Substitutions in a minibinder against a bacterial carrier domain

The target, a carrier domain-containing protein from Pseudomonadota, has this sequence: MNENTVGTHTIDEIILIISEVLQLSDRVRQRMTAETQLLGAVPEFDSMAVVSVITALEEHYGFVIDDDEVEASTFETVGSLVDFVNGKLL

The starting design, a 94-residue minibinder, has this one: SRVVVGQAPVPLDAAEIVVDVPGARPGDDVTVTIAYLDADNGLVLVRGRERLDGVTLSDRLARERERLLARVPPDADPADQIAVRVRIRRADDQ

The two are predicted to dock like this:
């Protein structure tokens, strides 16, 4: 297990952001985990979703994301997105 | 800190990237985000940050959008693969 274990507070915040952007039901939201696959697995996670998630993260956390900081693997799972956010916060 | 004034998608059929955000004014910070997602889920992200001084943004961002549009297969809808969004923020007056 990577020492970058997902924190429960940050993962909950990220799940809410994703749910709002993708307009997911409460049932789907409640089943999400760090292992939930996003880009390439969920058809709702398209190019607009990428833009919207980036924008929402910047608004929520107050940081700026440059285009060289993210790649497809950043959006692979909920956990990979949480890891990215944790890195930006520290 | 900066306050969000607003944001809007940019239509793909627009000849240029135009800031059409209610309340935007000269001096505001503009962030343009272009995302291209190919059929194999490869991601290309292009972002530009400018100070708003008119309604049209830099030639670099327009050229990048044109380049990505040219990658869309002829039988695909560009809107399925490309998204363009502008976001306007304003420095909090001290």
């Amino acid at each position: 297990m990577n020492e970058n274990t997902v924190g429960t507070h940050t993962i909950d915040e990220i799940i809410l952001i994703i749910s709002e952007v993708l307009q997911l039901s409460d049932r789907v939201r409640q089943r999400m985990t760090a292992e939930t696959q996003l880009l390439g697995a969920v058809p709702e996670f398209d190019s607009m979703a990428v833009v919207s998630v980036i924008t929402a993260l910047e608004e929520h956390y107050g940081f700026v994301i440059d285009d060289d900081e993210v790649e497809a693997s950043t959006f692979e799972t909920v956990g990979s997105l949480v890891d990215f956010v944790n890195g930006k916060l520290l | 800190s900066r306050v969000v004034v607003g944001q809007a998608p940019v239509p793909l059929d627009a000849a240029e990237i135009v800031v059409d955000v209610p309340g935007a004014r000269p001096g505001d910070d503009v962030t343009v985000t272009i995302a291209y997602l190919d059929a194999d889920n490869g991601l290309v992200l292009v972002r530009g940050r400018e100070r708003l001084d008119g309604v049209t943004l830099s030639d670099r961002l327009a050229r990048e959008r044109e380049r990505l549009l040219a990658r869309v297969p002829p039988d695909a809808d560009p809107a399925d693969q490309i998204a363009v969004r502008v976001r306007i923020r304003r420095a909090d007056d001290q």

The site centres on a helical stretch of the target from Ser47 to Glu59, which presents Met48, Val50, Val51 and Ile54. Leu39, Gly40 and Asp46 lie in a loop before it, while Asp67, Glu71, Ala72 and Phe75 follow it. The binder meets this partly hydrophobic, partly acidic surface with the side chains of its strands.

All structures and binding outcomes here come from prediction rather than measurement. Each mutant is made from the best design so far, called the parent, and compared with it.

1. Scoring of R89G places its predicted binding below the parent's, and the substitution is dropped. Binder Arg89, on the fourth strand, only grazes target Val64, so lost packing explains little; with glycine, the complex cannot be modelled reliably. Glycine may loosen the strand, and it also removes a positive charge from a binder facing an acidic target.

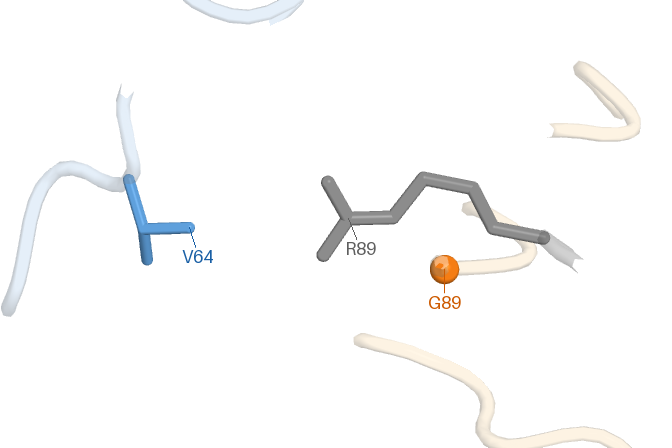
R89G beside target Val64, with the old side chain in gray, the new one in orange and the target in blue. Only one of the repeated predictions is pictured each time, with dashes for its possible hydrogen bonds; the text counts only contacts that most of the models share.

2. The N41L mutant has been scored against the parent, and its predicted binding is better. On the binder's third strand, leucine rests against target Gly40 just as asparagine does, while binder Arg49 loses its salt bridge to target Asp66. The contacts do not explain the gain, though a nonpolar side chain may sit better against the exposed backbone of a glycine. This mutant becomes the parent.

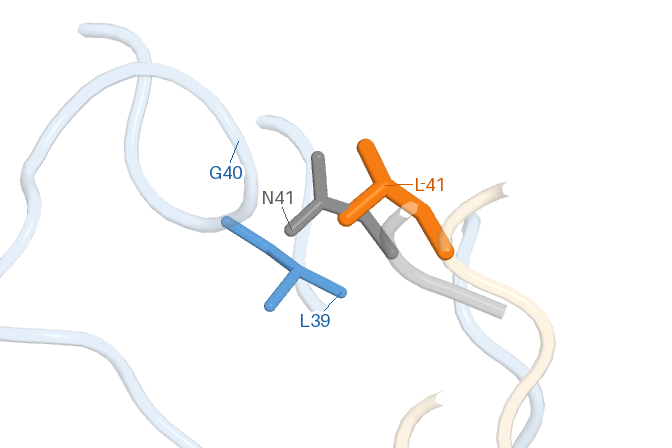
N41L with target Leu39 and Gly40.

3. Versus the parent, L43Y is predicted to be a far weaker binder. Binder Leu43, also on the third strand, nestles among target Val50, Glu71, Ala72 and Phe75. With tyrosine, no dependable binding position emerges. Its rigid ring and polar hydroxyl probably fit poorly in this mostly hydrophobic patch, and leucine stays.

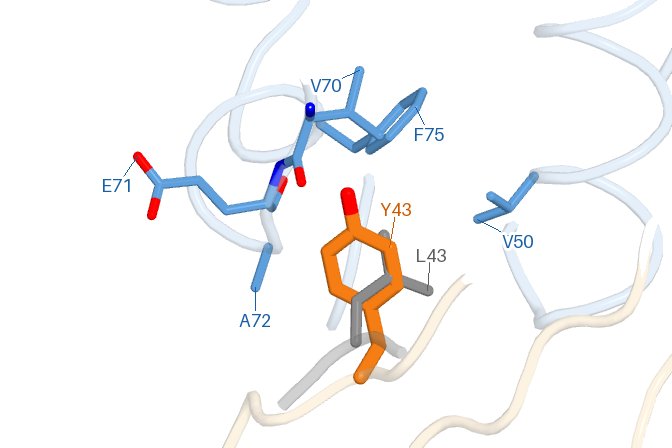
L43Y among target Val50, Val70, Glu71, Ala72 and Phe75.

4. Swapping in L41S is expected to leave the binder much weaker. The parent's Leu41 lies against target Gly40, whereas the serine mutant cannot be placed on the target with confidence. Serine is smaller than both leucine and the original asparagine, so it may be too short to cover this loop. The parent is unchanged.

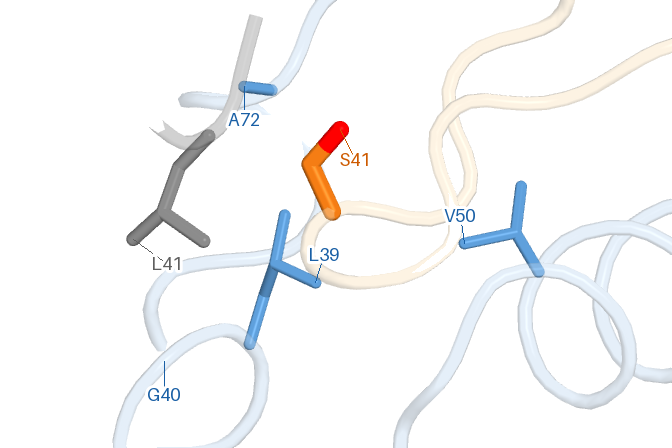
L41S, laid onto the parent's pose, with target Leu39, Gly40, Val50 and Ala72.

5. Swap in L37M and the binder ends up weaker in the prediction. Binder Leu37, on the second strand, touches target Leu39 and Asp46; with methionine, the arrangement of the complex is uncertain. Both side chains are hydrophobic, but flexible, unbranched methionine may offer the loop a less definite shape. It is not kept.

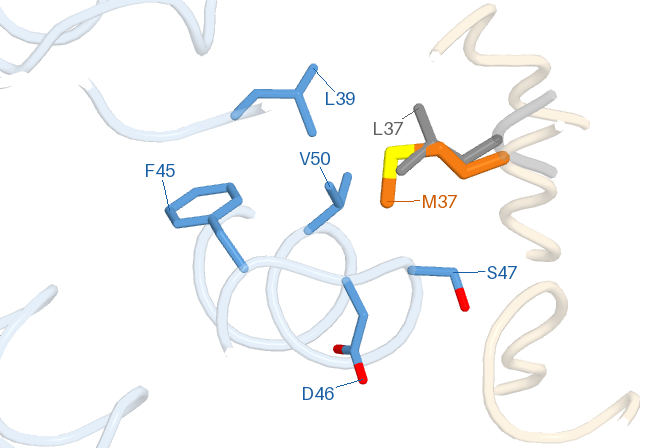
L37M with target Leu39, Phe45, Asp46, Ser47 and Val50.

6. Checked in silico, L43A looks like a large downgrade and is discarded. The mutant has no trustworthy pose, and a methyl group is unlikely to span target Val50, Glu71, Ala72 and Phe75 as binder Leu43 does. Taken with the tyrosine result, this suggests that the patch needs a hydrophobic side chain of about leucine's size.

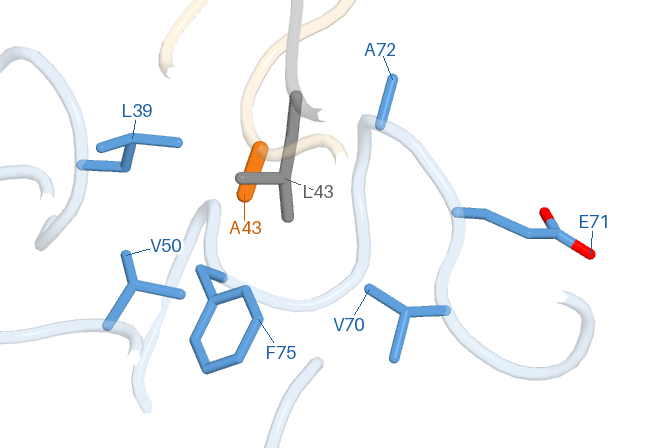
L43A with target Leu39, Val50, Val70, Glu71, Ala72 and Phe75.

7. Scoring of Q7P puts its predicted binding far below the parent's. Binder Gln7, on the first strand, merely brushes target Thr55, yet the proline mutant finds no convincing position. The cause may lie within the binder, since proline restricts the backbone and lacks the amide hydrogen used in strand pairing. Glutamine is retained.

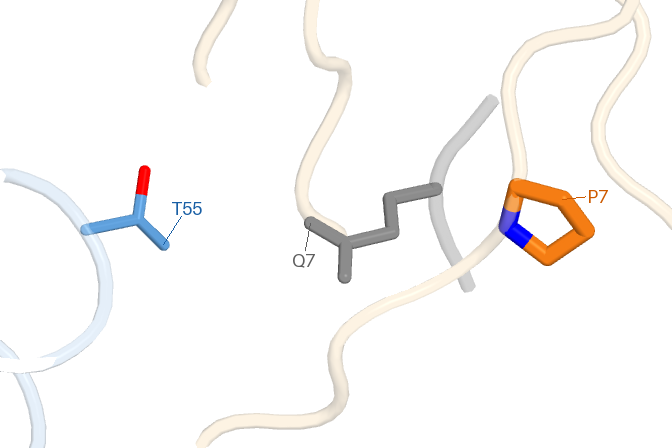
Q7P near target Thr55.

8. The A83G/R85H mutant is judged by the prediction to bind far worse than the parent. On the fourth strand, binder Ala83 meets target Ser47 and Met48, while Arg85 lies against Val51 and hydrogen-bonds to Ser52. The mutant's pose is unreliable. Histidine lacks arginine's reach and glycine removes a methyl group, but their effects cannot be separated here. Neither is carried forward.

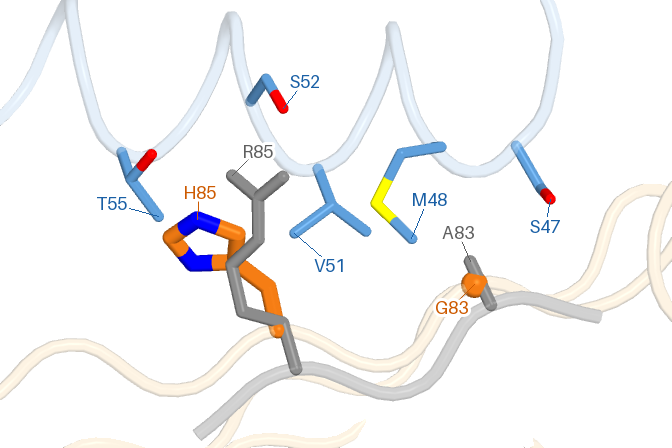
A83G/R85H with target Ser47, Met48, Val51, Ser52 and Thr55.

9. Versus the parent, P9R is predicted to be the stronger binder, and it becomes the new parent. Binder Pro9, on the first strand, hardly reaches target Met48, whereas arginine packs against it and forms a salt bridge with target Asp46. Elsewhere, binder Gln7 gains contact with target Met48, binder Ala83 with target Val51, and binder Arg67 pairs with target Asp67. The benefit could come from these contacts or from freeing the strand of a proline.

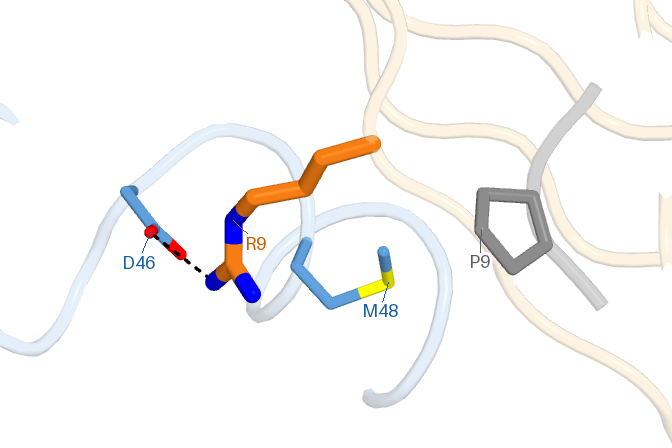
P9R with target Asp46 and Met48, the earlier binder laid onto the new pose.

10. Swapping in Q81E is expected to leave an equally good binder. Binder Gln81, on the fourth strand, has only a glancing contact with target Ser47. Glutamate puts a negative charge close to target Asp46, with no evident penalty, perhaps because water screens charges at the edge of the interface. The parent stands.

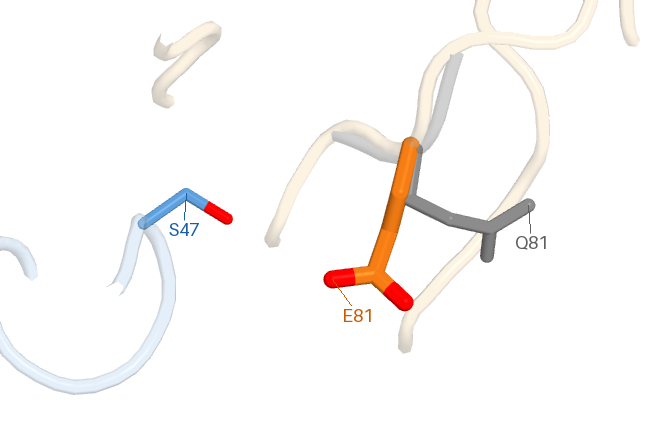
Q81E near target Ser47.

11. Swap in T33S/D53V and the binder ends up with stronger predicted binding. On the second strand, binder Ser33 keeps threonine's contact with target Val51. Loop position 53 makes no lasting target contact as either residue, and binder Ala83 loses touch with Val51. These contacts do not account for the gain; removing a negative charge might help, but neither substitution is tested alone. Both enter the parent.

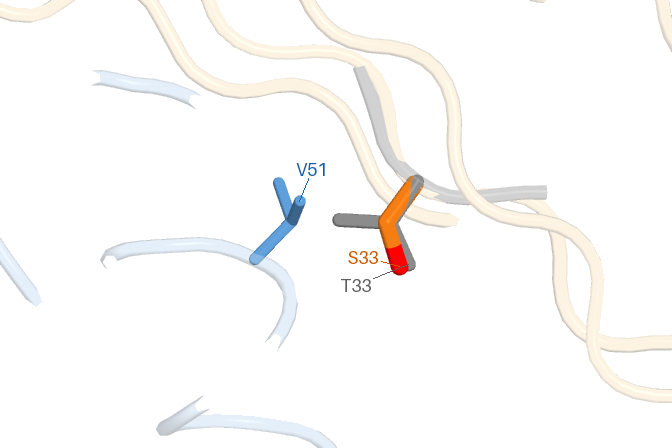
T33S beside target Val51.

12. Checked in silico, L41F/R67Y looks like a downgrade. Binder Leu41's contact with target Gly40 disappears with phenylalanine, and tyrosine cannot keep the salt bridge from Arg67, on the binder's helix, to target Asp67. Neither ring engages the target steadily, and binder Arg47 also stops packing against Asp67. Any of these losses could contribute, and the pair is dropped.

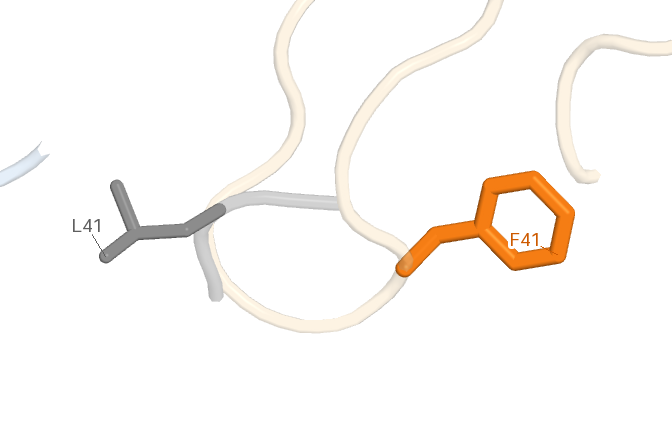
L41F, with the earlier binder laid onto the new pose and no target residue close enough to draw.

13. Scoring of L37F/A70R places its predicted binding above the parent's, and both substitutions are kept. Binder Leu37 touches target Leu39, Asp46 and Ser47, whereas phenylalanine settles against Leu39 and Gly40. A flat, rigid ring may suit this loop better than leucine or methionine does. Binder position 70, on the helix, makes no steady contact before or after, but its added positive charge could also contribute.

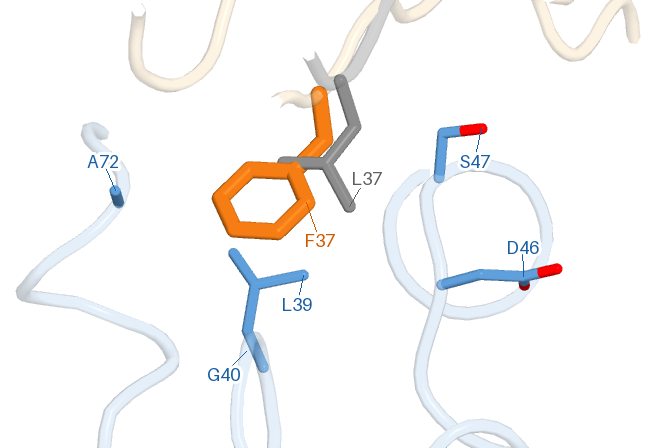
L37F with target Leu39, Gly40, Asp46, Ser47 and Ala72.

14. The Q7E/A83G mutant has been scored against the parent, and its predicted binding is about equivalent. Binder Glu7 keeps glutamine's contact with target Met48 and adds a hydrogen bond to Ser52. Binder Gly83 trades alanine's packing on target Ser47 and Met48 for a backbone hydrogen bond to Ser47. Binder Ala35 gains a similar bond, while Leu45 loses contact with target Asp67. Gains and losses may cancel, and the parent stays. Tolerance of glycine here hints that R85H was the more damaging part of mutant 8, although the backgrounds differ.

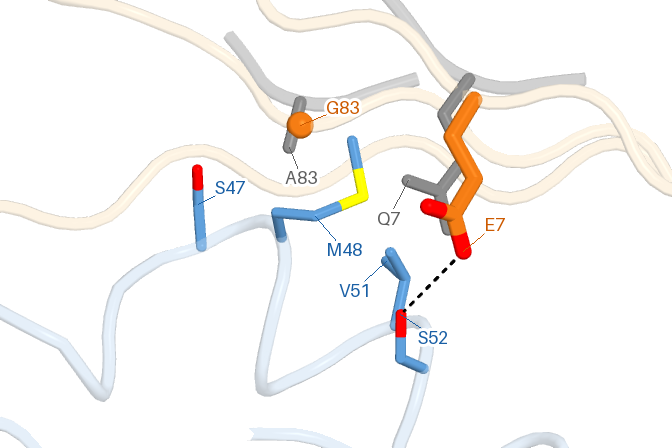
Q7E/A83G with target Ser47, Met48, Val51 and Ser52.

15. Versus the parent, Q7E/Q81E is probably about as good a binder, according to the prediction. Binder Glu7 again lies against target Met48, now without the Ser52 hydrogen bond, and position 81 has no persistent contact as either residue. Glutamate closely matches glutamine in shape, which may be enough at these positions. Neither substitution is adopted.

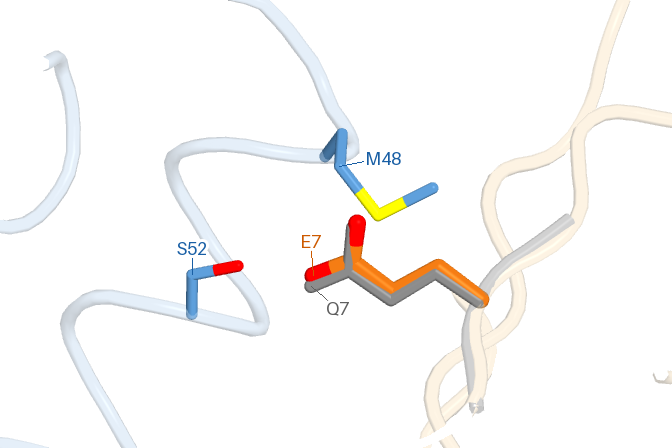
Q7E with target Met48 and Ser52.

16. Swapping Q81E alone into the current parent leaves predicted binding about the same. Neither glutamine nor glutamate at this binder position holds a contact with the target. The result agrees with mutant 10, suggesting that this side chain matters little, and the parent is retained.

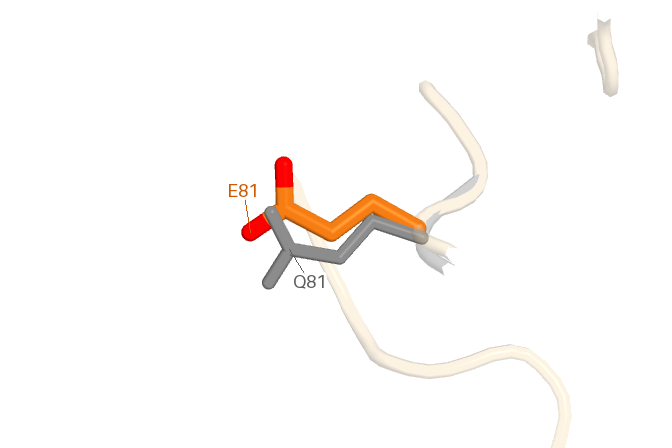
Q81E, with no target residue close enough to draw.

17. Swap in R9N/R71E and the binder is expected to bind much like the parent. Binder Asn9 loses arginine's salt bridge to target Asp46 and only skims Met48. On the helix, Glu71 gives up Arg71's faint contact with target Asp67. Meanwhile, binder Arg89 gains a salt bridge to target Glu59. That may compensate, or the earlier gain at position 9 may owe more to removing proline than to adding arginine. The parent stays.

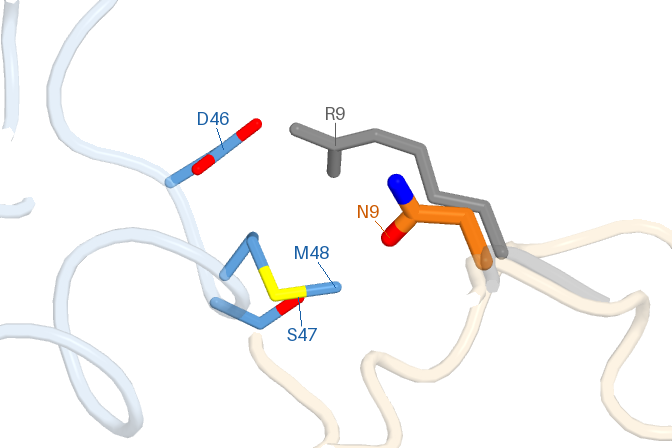
R9N with target Asp46, Ser47 and Met48.

The best design overall is mutant 13, which carries P9R/T33S/L37F/N41L/D53V/A70R. It is predicted to bind far better than the starting design, with a confidently modelled interface.

Its sequence is: SRVVVGQARVPLDAAEIVVDVPGARPGDDVTVSIAYFDADLGLVLVRGRERLVGVTLSDRLARERERLLRRVPPDADPADQIAVRVRIRRADDQ

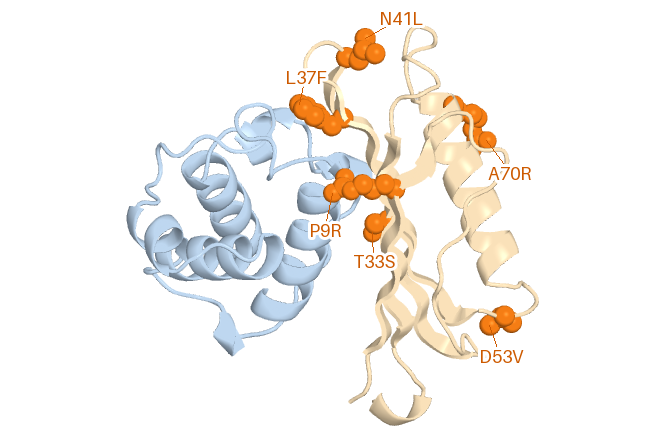
The final complex, with the target in pale blue, the binder in pale orange and the side chains that differ from the start as orange spheres.

The predictions favor a hydrophobic centre of well-matched shapes. Binder Leu43 fills the patch formed by target Val50, Ala72 and Phe75, with Leu45 alongside on target Ile54. Binder Phe37 covers target Leu39 and Gly40, and leucine is the preferred residue tried at position 41, although it makes no steady contact in the final model. Small binder residues, Ser33, Ala35 and Ala83, lie against the target helix at Ser47, Met48 and Val51, joined by the long Arg85 on Val51 and Ser52.

Around this centre, the predictions favor arginines facing the target's acids. Binder Arg47 pairs with target Glu58 and hydrogen-bonds to Ile65 and Asp67, while Arg87 pairs with Glu59, Arg67 with Asp67, and Arg9 with Asp46, though that last bridge appears replaceable. Binder positions 7 and 81 tolerate glutamate. The choices to avoid are tyrosine or alanine at 43, serine at 41, methionine at 37, proline at 7 or 9, glycine at 89, and the combinations A83G/R85H and L41F/R67Y.